Scientist: What surface does this nanobody cover on its target, a bacterial polymerase beta nucleotidyltransferase domain-containing protein?
The target sequence is MNKMEYRSVWDERKEEERQRRKSAIEKAELVAKVLKDKYHAKETILFGSLVSRPDFLWCGTDIDLLVKGLNSKKYFKILAEVSALAHPFQIDLIPFEKAMSPIKKRALKEGLRI
The starting binder is QVQLVESGGGLVQAGGSLRLSCAASGSTSSIKFRGWYRQAPGKERELVAAINVRYGIPYYADSVKGRFTISRDNAKNTVYLQMNSLKPEDTAVYYCAALVGGGLTSYWGQGTQVTVSS

This is the structural model for those sequences.
């Protein structure tokens, strides 16, 4: 009697999503360290799908950071550098001082200080 | 592929106003920023204004703050640059730009001439 062996496609997908989330958070922490150490950011808050909707990270995962104390004159230079560090994930780097109130409220309520 | 089409350039007297438009078509879902750069004769291309497409946050060069306003119409997939209090120093070719992922600029329009006479 031959028994068909299956690995659950569902179990493999869940493990891939956990590893992707773990990897994305590690990249976000690396970016936050650069922002603080090199660019003197005062505070970095991770928010968005990595924090609020972890089960839906299998496509189009963005790292959303709300950052206090960015030098606005260097914004695009900083964005280019941290985008390279975040690869393969895309990054949204949001200056706290420019963010509208709904974005600030969501990040402060749901975000992770890193 | 993303195609960008500018319009609205021209000749204007100092102190006048112009409005540039940039319509985008094609696969626009990966675009993080829309904006304008300009290049005057003998000078490097420089950022004028950009807007974050997801959060709507605008960014301006110091030389245009308070005079230029970037805005957008999501239904038309179009961004606008309202240029007020124009100076002869604003004379340049203005390029619409779309920025993707980790790149600073991934797509460019053909450019539109803005000439400000004294």
């Amino acid at each position: 009697m031959n028994k068909m062996e299956y690995r659950s496609v569902w179990d493999e997908r869940k493990e891939e999503e956990r590893q992707r989330r773990k990897s994305a958070i590690e990249k976000a922490e690396l970016v936050a360290k650069v922002l603080k150490d090199k660019y003197h950011a005062k505070e970095t808050i991770l928010f968005g799908s990595l924090v609020s909707r972890p089960d839906f990270l299998w496509c189009g995962t963005d790292i959303d950071l709300l950052v206090k104390g960015l030098n606005s004159k260097k914004y695009f230079k900083i964005l280019a550098e941290v985008s390279a560090l975040a690869h393969p994930f895309q990054i949204d780097l949001i200056p706290f001082e420019k963010a509208m109130s709904p974005i600030k409220k969501r990040a402060l309520k749901e975000g992770l200080r890193i | 592929q993303v195609q960008l089409v500018e319009s609205g350039g021209g000749l204007v007297q100092a102190g006048g106003s112009l409005r540039l438009s940039c319509a985008a078509s094609g696969s626009t879902s990966s675009i993080k920023f829309r904006g304008w750069y300009r290049q005057a004769p003998g000078k490097e291309r420089e950022l004028v204004a950009a807007i974050n497409v997801r959060y709507g946050i605008p960014y301006y060069a110091d030389s245009v703050k308070g005079r230029f306003t970037i805005s957008r119409d999501n239904a038309k997939n179009t961004v606008y640059l309202q240029m007020n209090s124009l100076k002869p120093e604003d004379t340049a070719v203005y390029y619409c730009a779309a920025l993707v992922g980790g790149g600073l600029t991934s797509y460019w329009g053909q450019g539109t001439q803005v000439t400000v006479s004294s």

Colleague: It covers a hydrophobic helix face, with Y75, F76 and L79, and neighbouring strands carrying the acidic D62, D64 and D92. Numbering is sequential along each chain, with no antibody scheme. All structures and binding effects here are computed, not measured.

Scientist: Each trial alters the template, the best design so far. In CDR2, the binder's N52 only grazes the target's D92 and I94. What's the verdict on N52->Q?

Colleague: Favourable: predicted binding improves. Q52 forms a hydrogen bond to the target's D92, probably because the extra methylene brings its amide within reach. The substitution joins the template.

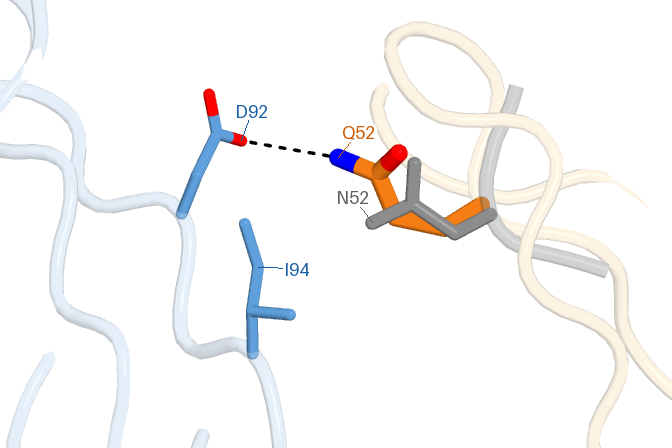
N52->Q beside the target's D92 and I94, with the old side chain gray, the new one orange and target residues blue. In every panel, a dashed line is a polar contact in that particular model; the text follows the consensus of the predictions, so the two can differ.

Scientist: The binder's G101, in CDR3, brushes the target's S83 and Q90. How's binding affected by G101->N?

Colleague: Positively, in the model, so it carries forward. N101 makes a backbone hydrogen bond with the target's Q90, and the binder's L104 now packs against the target's S83 and A84, although the salt bridge from binder D62 to target K73 drops out. Replacing a flexible glycine may settle the loop against the helix.

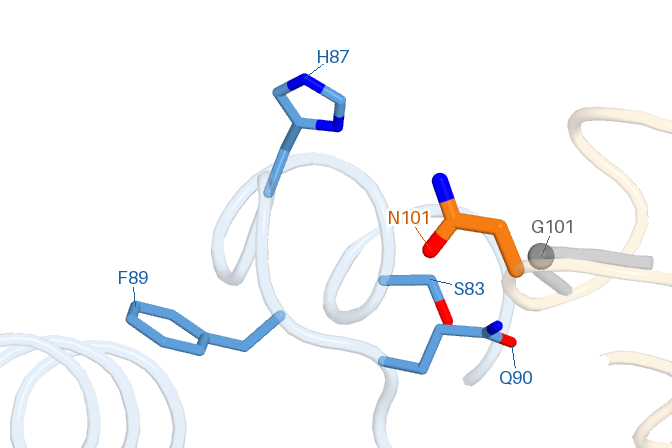
G101->N with the target's S83, H87, F89 and Q90.

Scientist: The binder's G56, in CDR2, has no steady contact with the target. What is the net effect of G56->D?

Colleague: A predicted net gain, and the template now holds N52->Q/G101->N/G56->D. D56 has no steady contact either. The binder's Q52 gains a hydrogen bond to the target's L93 backbone, while binder I57 loses target I94 and binder N101 loses its bond to target Q90. The benefit may come indirectly through loop shape, but the contacts don't settle it.

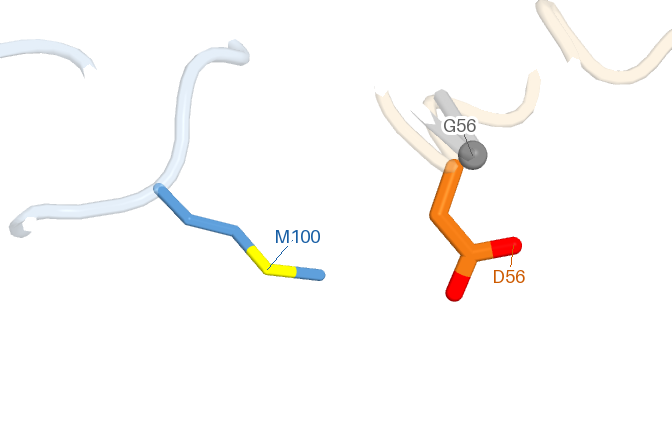
G56->D with the target's M100.

Scientist: Next door, the binder's I57 rests on the target's K98. Is binding increased, decreased or unchanged by I57->V?

Colleague: Greatly decreased, by prediction, so I57 stays. Valine still touches K98, and binder A50 gains contact with target F76, but binder Q52 loses its bond to the target's L93 backbone. The missing carbon might let the loop shift, though these changes hardly explain so large a drop.

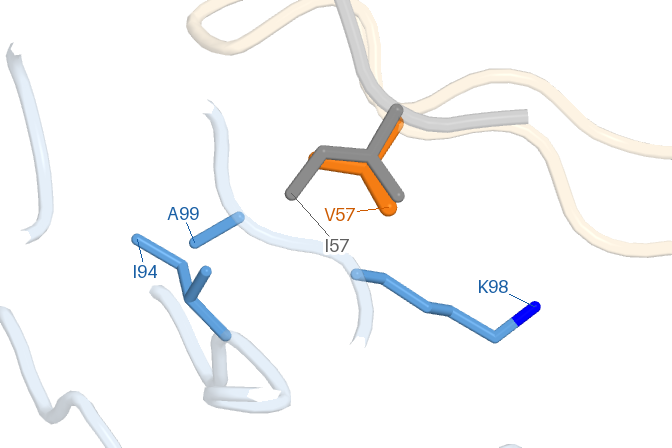
I57->V with the target's I94, K98 and A99.

Scientist: The binder's P58, also in CDR2, only skims the target's K98. Does P58->K make a better or worse binder?

Colleague: Neither; predicted binding stays comparable, and the template keeps proline. Lysine skims K98 just as lightly, so this side chain probably contributes little to the interface.

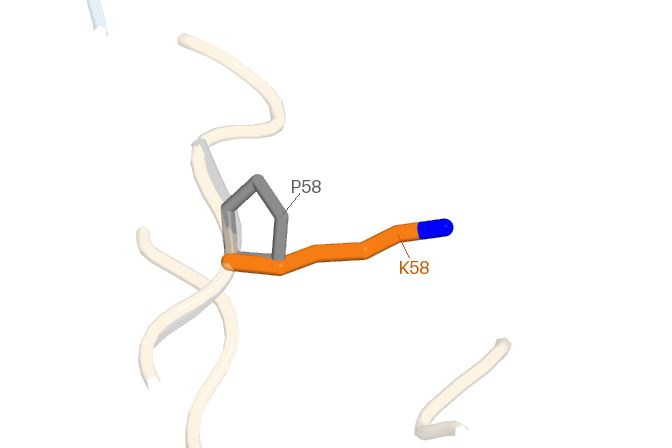
P58->K, with no target residue close enough to draw.

Scientist: In CDR1, the binder's F33 lies against the target's Y75, F76 and L79. What's the verdict on F33->L?

Colleague: Very unfavourable, with much weaker predicted binding. F33 stays. The variant has no reliable docked arrangement, so I can't describe new contacts. Leucine is hydrophobic too, but presumably lacks the broad, flat face needed to span those three side chains.

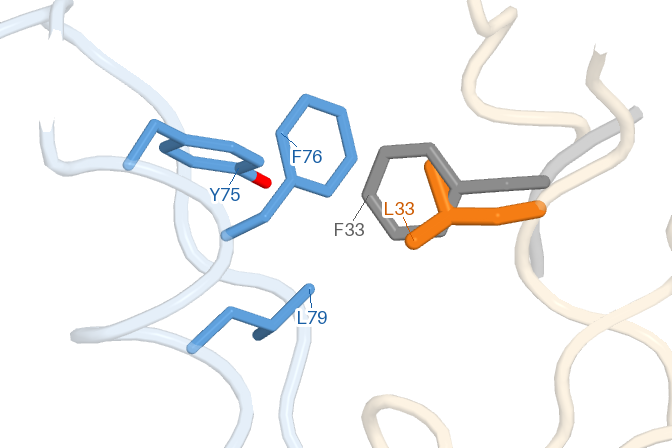
F33->L with the target's Y75, F76 and L79.

Scientist: The binder's Q52 now hydrogen-bonds to the target's L93 backbone. How's binding affected by Q52->L?

Colleague: Very negatively in the prediction, so glutamine remains. The complex can't be modelled with confidence. Leucine has no polar side-chain group, and would likely leave the edge of the target's strand covered but without a hydrogen-bond partner.

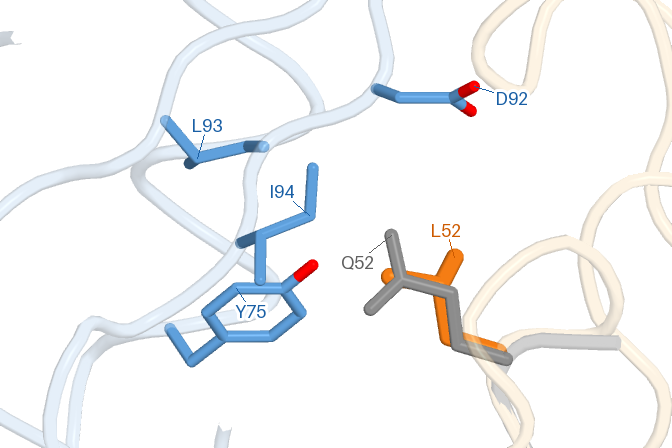
Q52->L, laid onto the earlier design's pose, with the target's Y75, D92, L93 and I94.

Scientist: The binder's Y59, in CDR2, hydrogen-bonds to the target's Y75 and packs against Y75, F76, P95 and K98. What is the net effect of Y59->E?

Colleague: A large predicted loss, so the template is unchanged. Glutamate forms a salt bridge with the target's K98 and still touches Y75 and F76, but gives up P95 and the hydrogen bond. Elsewhere, binder A50 gains target F76 and binder L104 loses target S83. An ion pair apparently can't replace a ring in this largely hydrophobic spot.

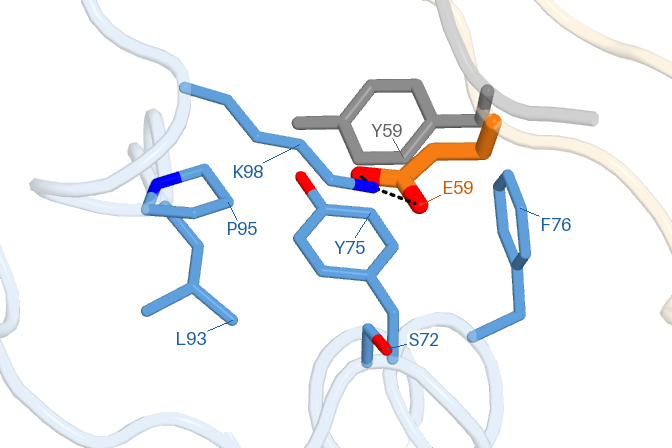
Y59->E with the target's S72, Y75, F76, L93, P95 and K98.

Scientist: The binder's R54, in CDR2, forms salt bridges with the target's D62, D64 and D92. How would you classify binding after R54->H?

Colleague: Decreased, according to the model, so arginine stays. Histidine makes only glancing contact with D92, all three salt bridges disappear, and binder Q52 loses its bond to target L93. Being shorter and mostly neutral, histidine probably can't serve an acidic cluster as arginine's long, charged side chain does.

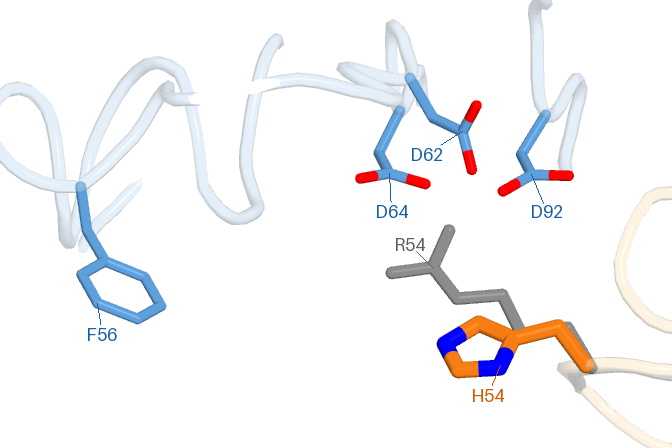
R54->H with the target's F56, D62, D64 and D92.

Scientist: In CDR3, the binder's G102 lightly touches the target's L79, A80 and S83. Is the binder better or worse with G102->L?

Colleague: It's predicted to be far worse, and glycine is kept. Leucine packs against the target's S83, but binder L104 loses both S83 and A84, and binder Q52 loses its bond to target L93. A side chain here may prop the loop away from the helix.

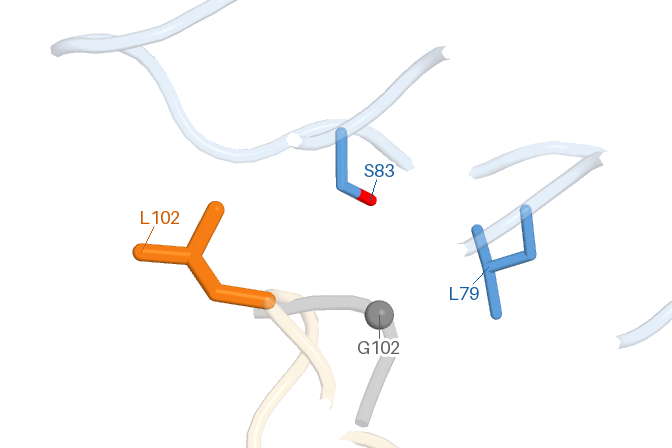
G102->L with the target's L79 and S83.

Scientist: The binder's S30, in CDR1, makes only slight contact with the target's Q90. What's the verdict on S30->H?

Colleague: Neutral. Predicted binding is about the same, and serine stays. Histidine's contact with Q90 is equally slight, which suggests a position on the rim with room to spare.

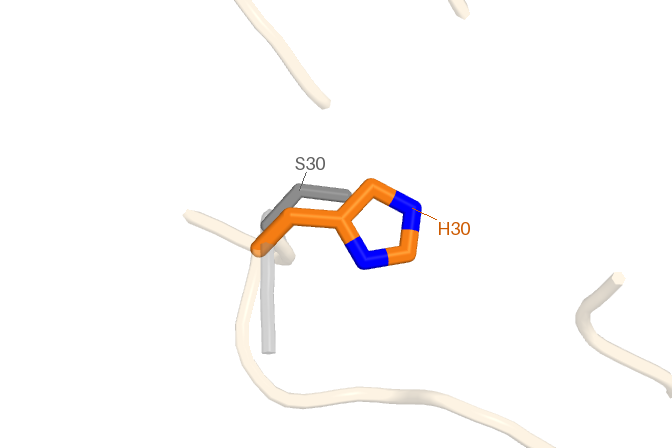
S30->H, with no target residue near enough to draw.

Scientist: Back to the binder's Y59, with its hydrogen bond to the target's Y75 and its packing on Y75, F76, P95 and K98. How's binding affected by Y59->M?

Colleague: Negatively, by a wide predicted margin, so tyrosine stays. Methionine keeps the packing on Y75 and F76 but loses P95, K98 and the hydrogen bond. Binder Q52 switches its bond from target L93 to D92, and binder I57 regains target I94. Hydrophobicity alone seems insufficient: like glutamate, methionine covers only part of what tyrosine does.

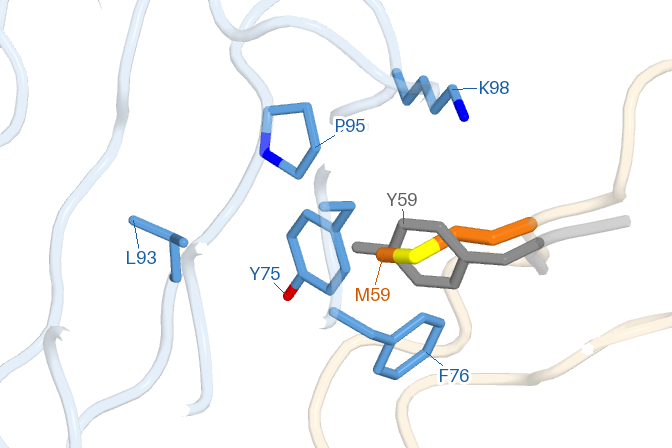
Y59->M with the target's Y75, F76, L93, P95 and K98.

Scientist: The binder's Y55, in CDR2, nestles among the target's F47, D92, I94 and I103 and hydrogen-bonds to its D64. What is the net effect of Y55->R?

Colleague: A large net loss in computed binding, so Y55 remains. No trustworthy pose emerges. The nearby aspartates could suit arginine, but its charge would probably also sit among hydrophobic side chains, and beside the binder's positive R54. Tyrosine offers a ring for the nonpolar walls and a hydroxyl for the acid.

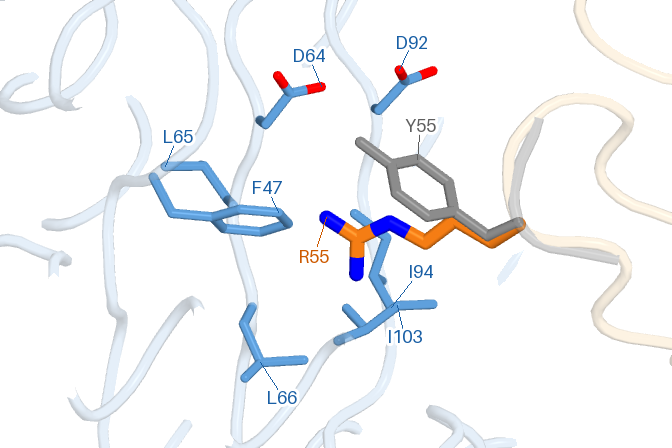
Y55->R, laid onto the earlier design's pose, with the target's F47, D64, L65, L66, D92, I94 and I103.

Scientist: Take the binder's Q52 again, bonded to the target's L93 backbone. Is binding increased, decreased or unchanged by Q52->W?

Colleague: Sharply decreased in the prediction, and glutamine stays. The model finds no convincing placement for the binder. Tryptophan can donate a hydrogen bond, but its rigid bulk probably doesn't fit. Together with asparagine and leucine, it suggests this site needs a slim polar side chain with enough reach.

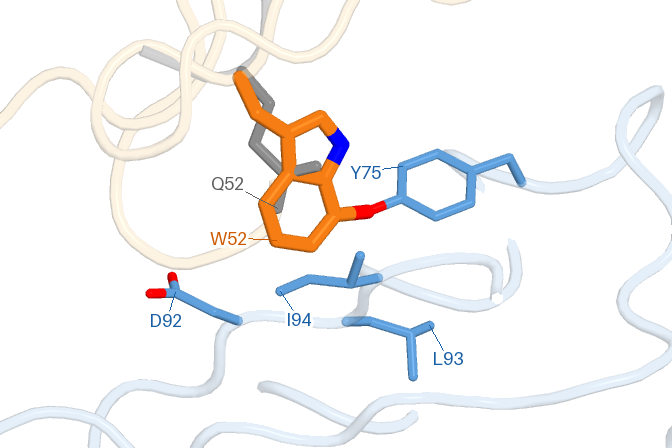
Q52->W with the target's Y75, D92, L93 and I94.

Scientist: And the binder's G102, just touching the target's L79, A80 and S83: does G102->W give a better or worse binder?

Colleague: A worse one by prediction, so glycine remains. Tryptophan packs on the target's L79 and S83, but binder L104 again loses S83 and A84, and binder Y55 loses target F47. The drop is smaller than with leucine, so size alone doesn't explain it. Both side chains seem to make their contacts at L104's expense.

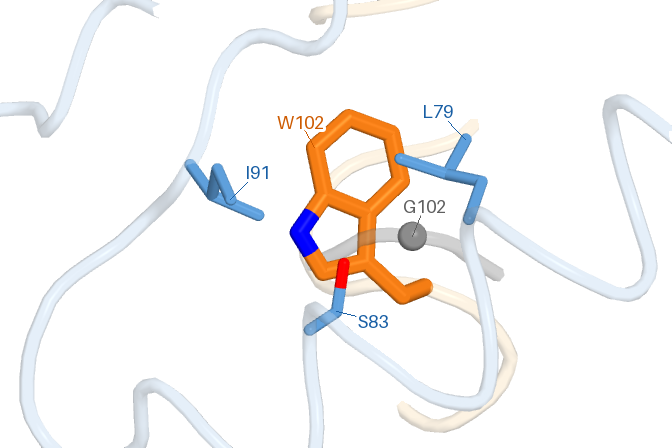
G102->W with the target's L79, S83 and I91.

Scientist: The binder's Y59 still touches the target's Y75, F76, P95 and K98, with a hydrogen bond to Y75. What's the verdict on Y59->G?

Colleague: Strongly unfavourable for predicted binding, and tyrosine is retained. The pose becomes too uncertain to read. Removing the side chain presumably leaves a gap between the target's helix and the stretch around P95, which glutamate and methionine at least partly fill.

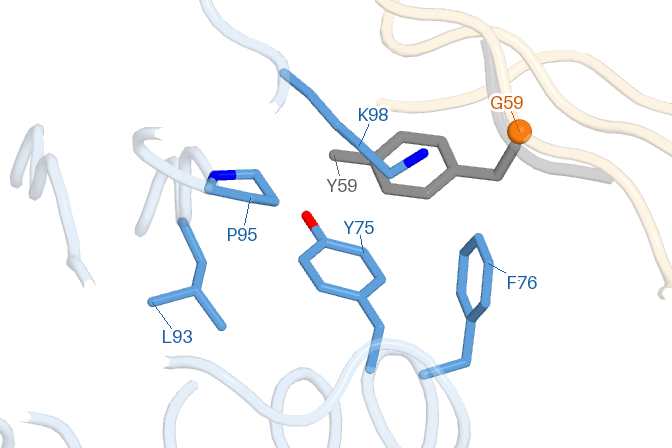
Y59->G, laid onto the earlier design's pose, with the target's Y75, F76, L93, P95 and K98.

Scientist: Which design comes out best overall?

Colleague: The one with N52->Q/G101->N/G56->D. It's predicted to bind far better than the starting design, with moderate confidence in the modelled interface.
Its sequence is QVQLVESGGGLVQAGGSLRLSCAASGSTSSIKFRGWYRQAPGKERELVAAIQVRYDIPYYADSVKGRFTISRDNAKNTVYLQMNSLKPEDTAVYYCAALVNGGLTSYWGQGTQVTVSS

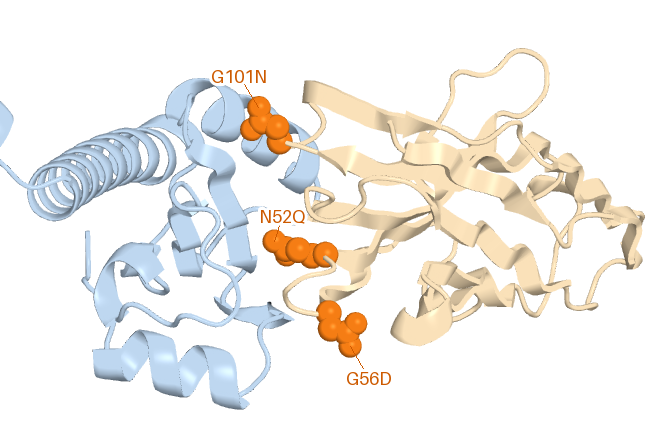
The whole final complex, with the target pale blue, the binder pale orange and side chains that differ from the start as orange spheres.

Scientist: So what does this target want from a binder?

Colleague: The predictions favor aromatic rings on its hydrophobic patches: binder F33 and Y59 over target Y75 and F76, and binder Y55 among target F47, I94 and I103. They favor positive charge at its aspartates, supplied by binder R54 and K32, a glutamine at binder position 52 to reach the target's L93 backbone, and isoleucine at 57 against target K98. Binder D56 and N101 seem to help indirectly, while glycine at 102 appears to let binder L104 meet target S83 and A84. Binder L47 on target F76 and binder D62 with target K73 add framework contacts, though these, like K32 and L104, are untested by substitution.

Binder positions 30 and 58 each tolerate the one change tried. The predictions argue against replacing the aromatic rings, shortening I57, giving up R54's charge, putting hydrophobic side chains at 52, or adding bulk at 102.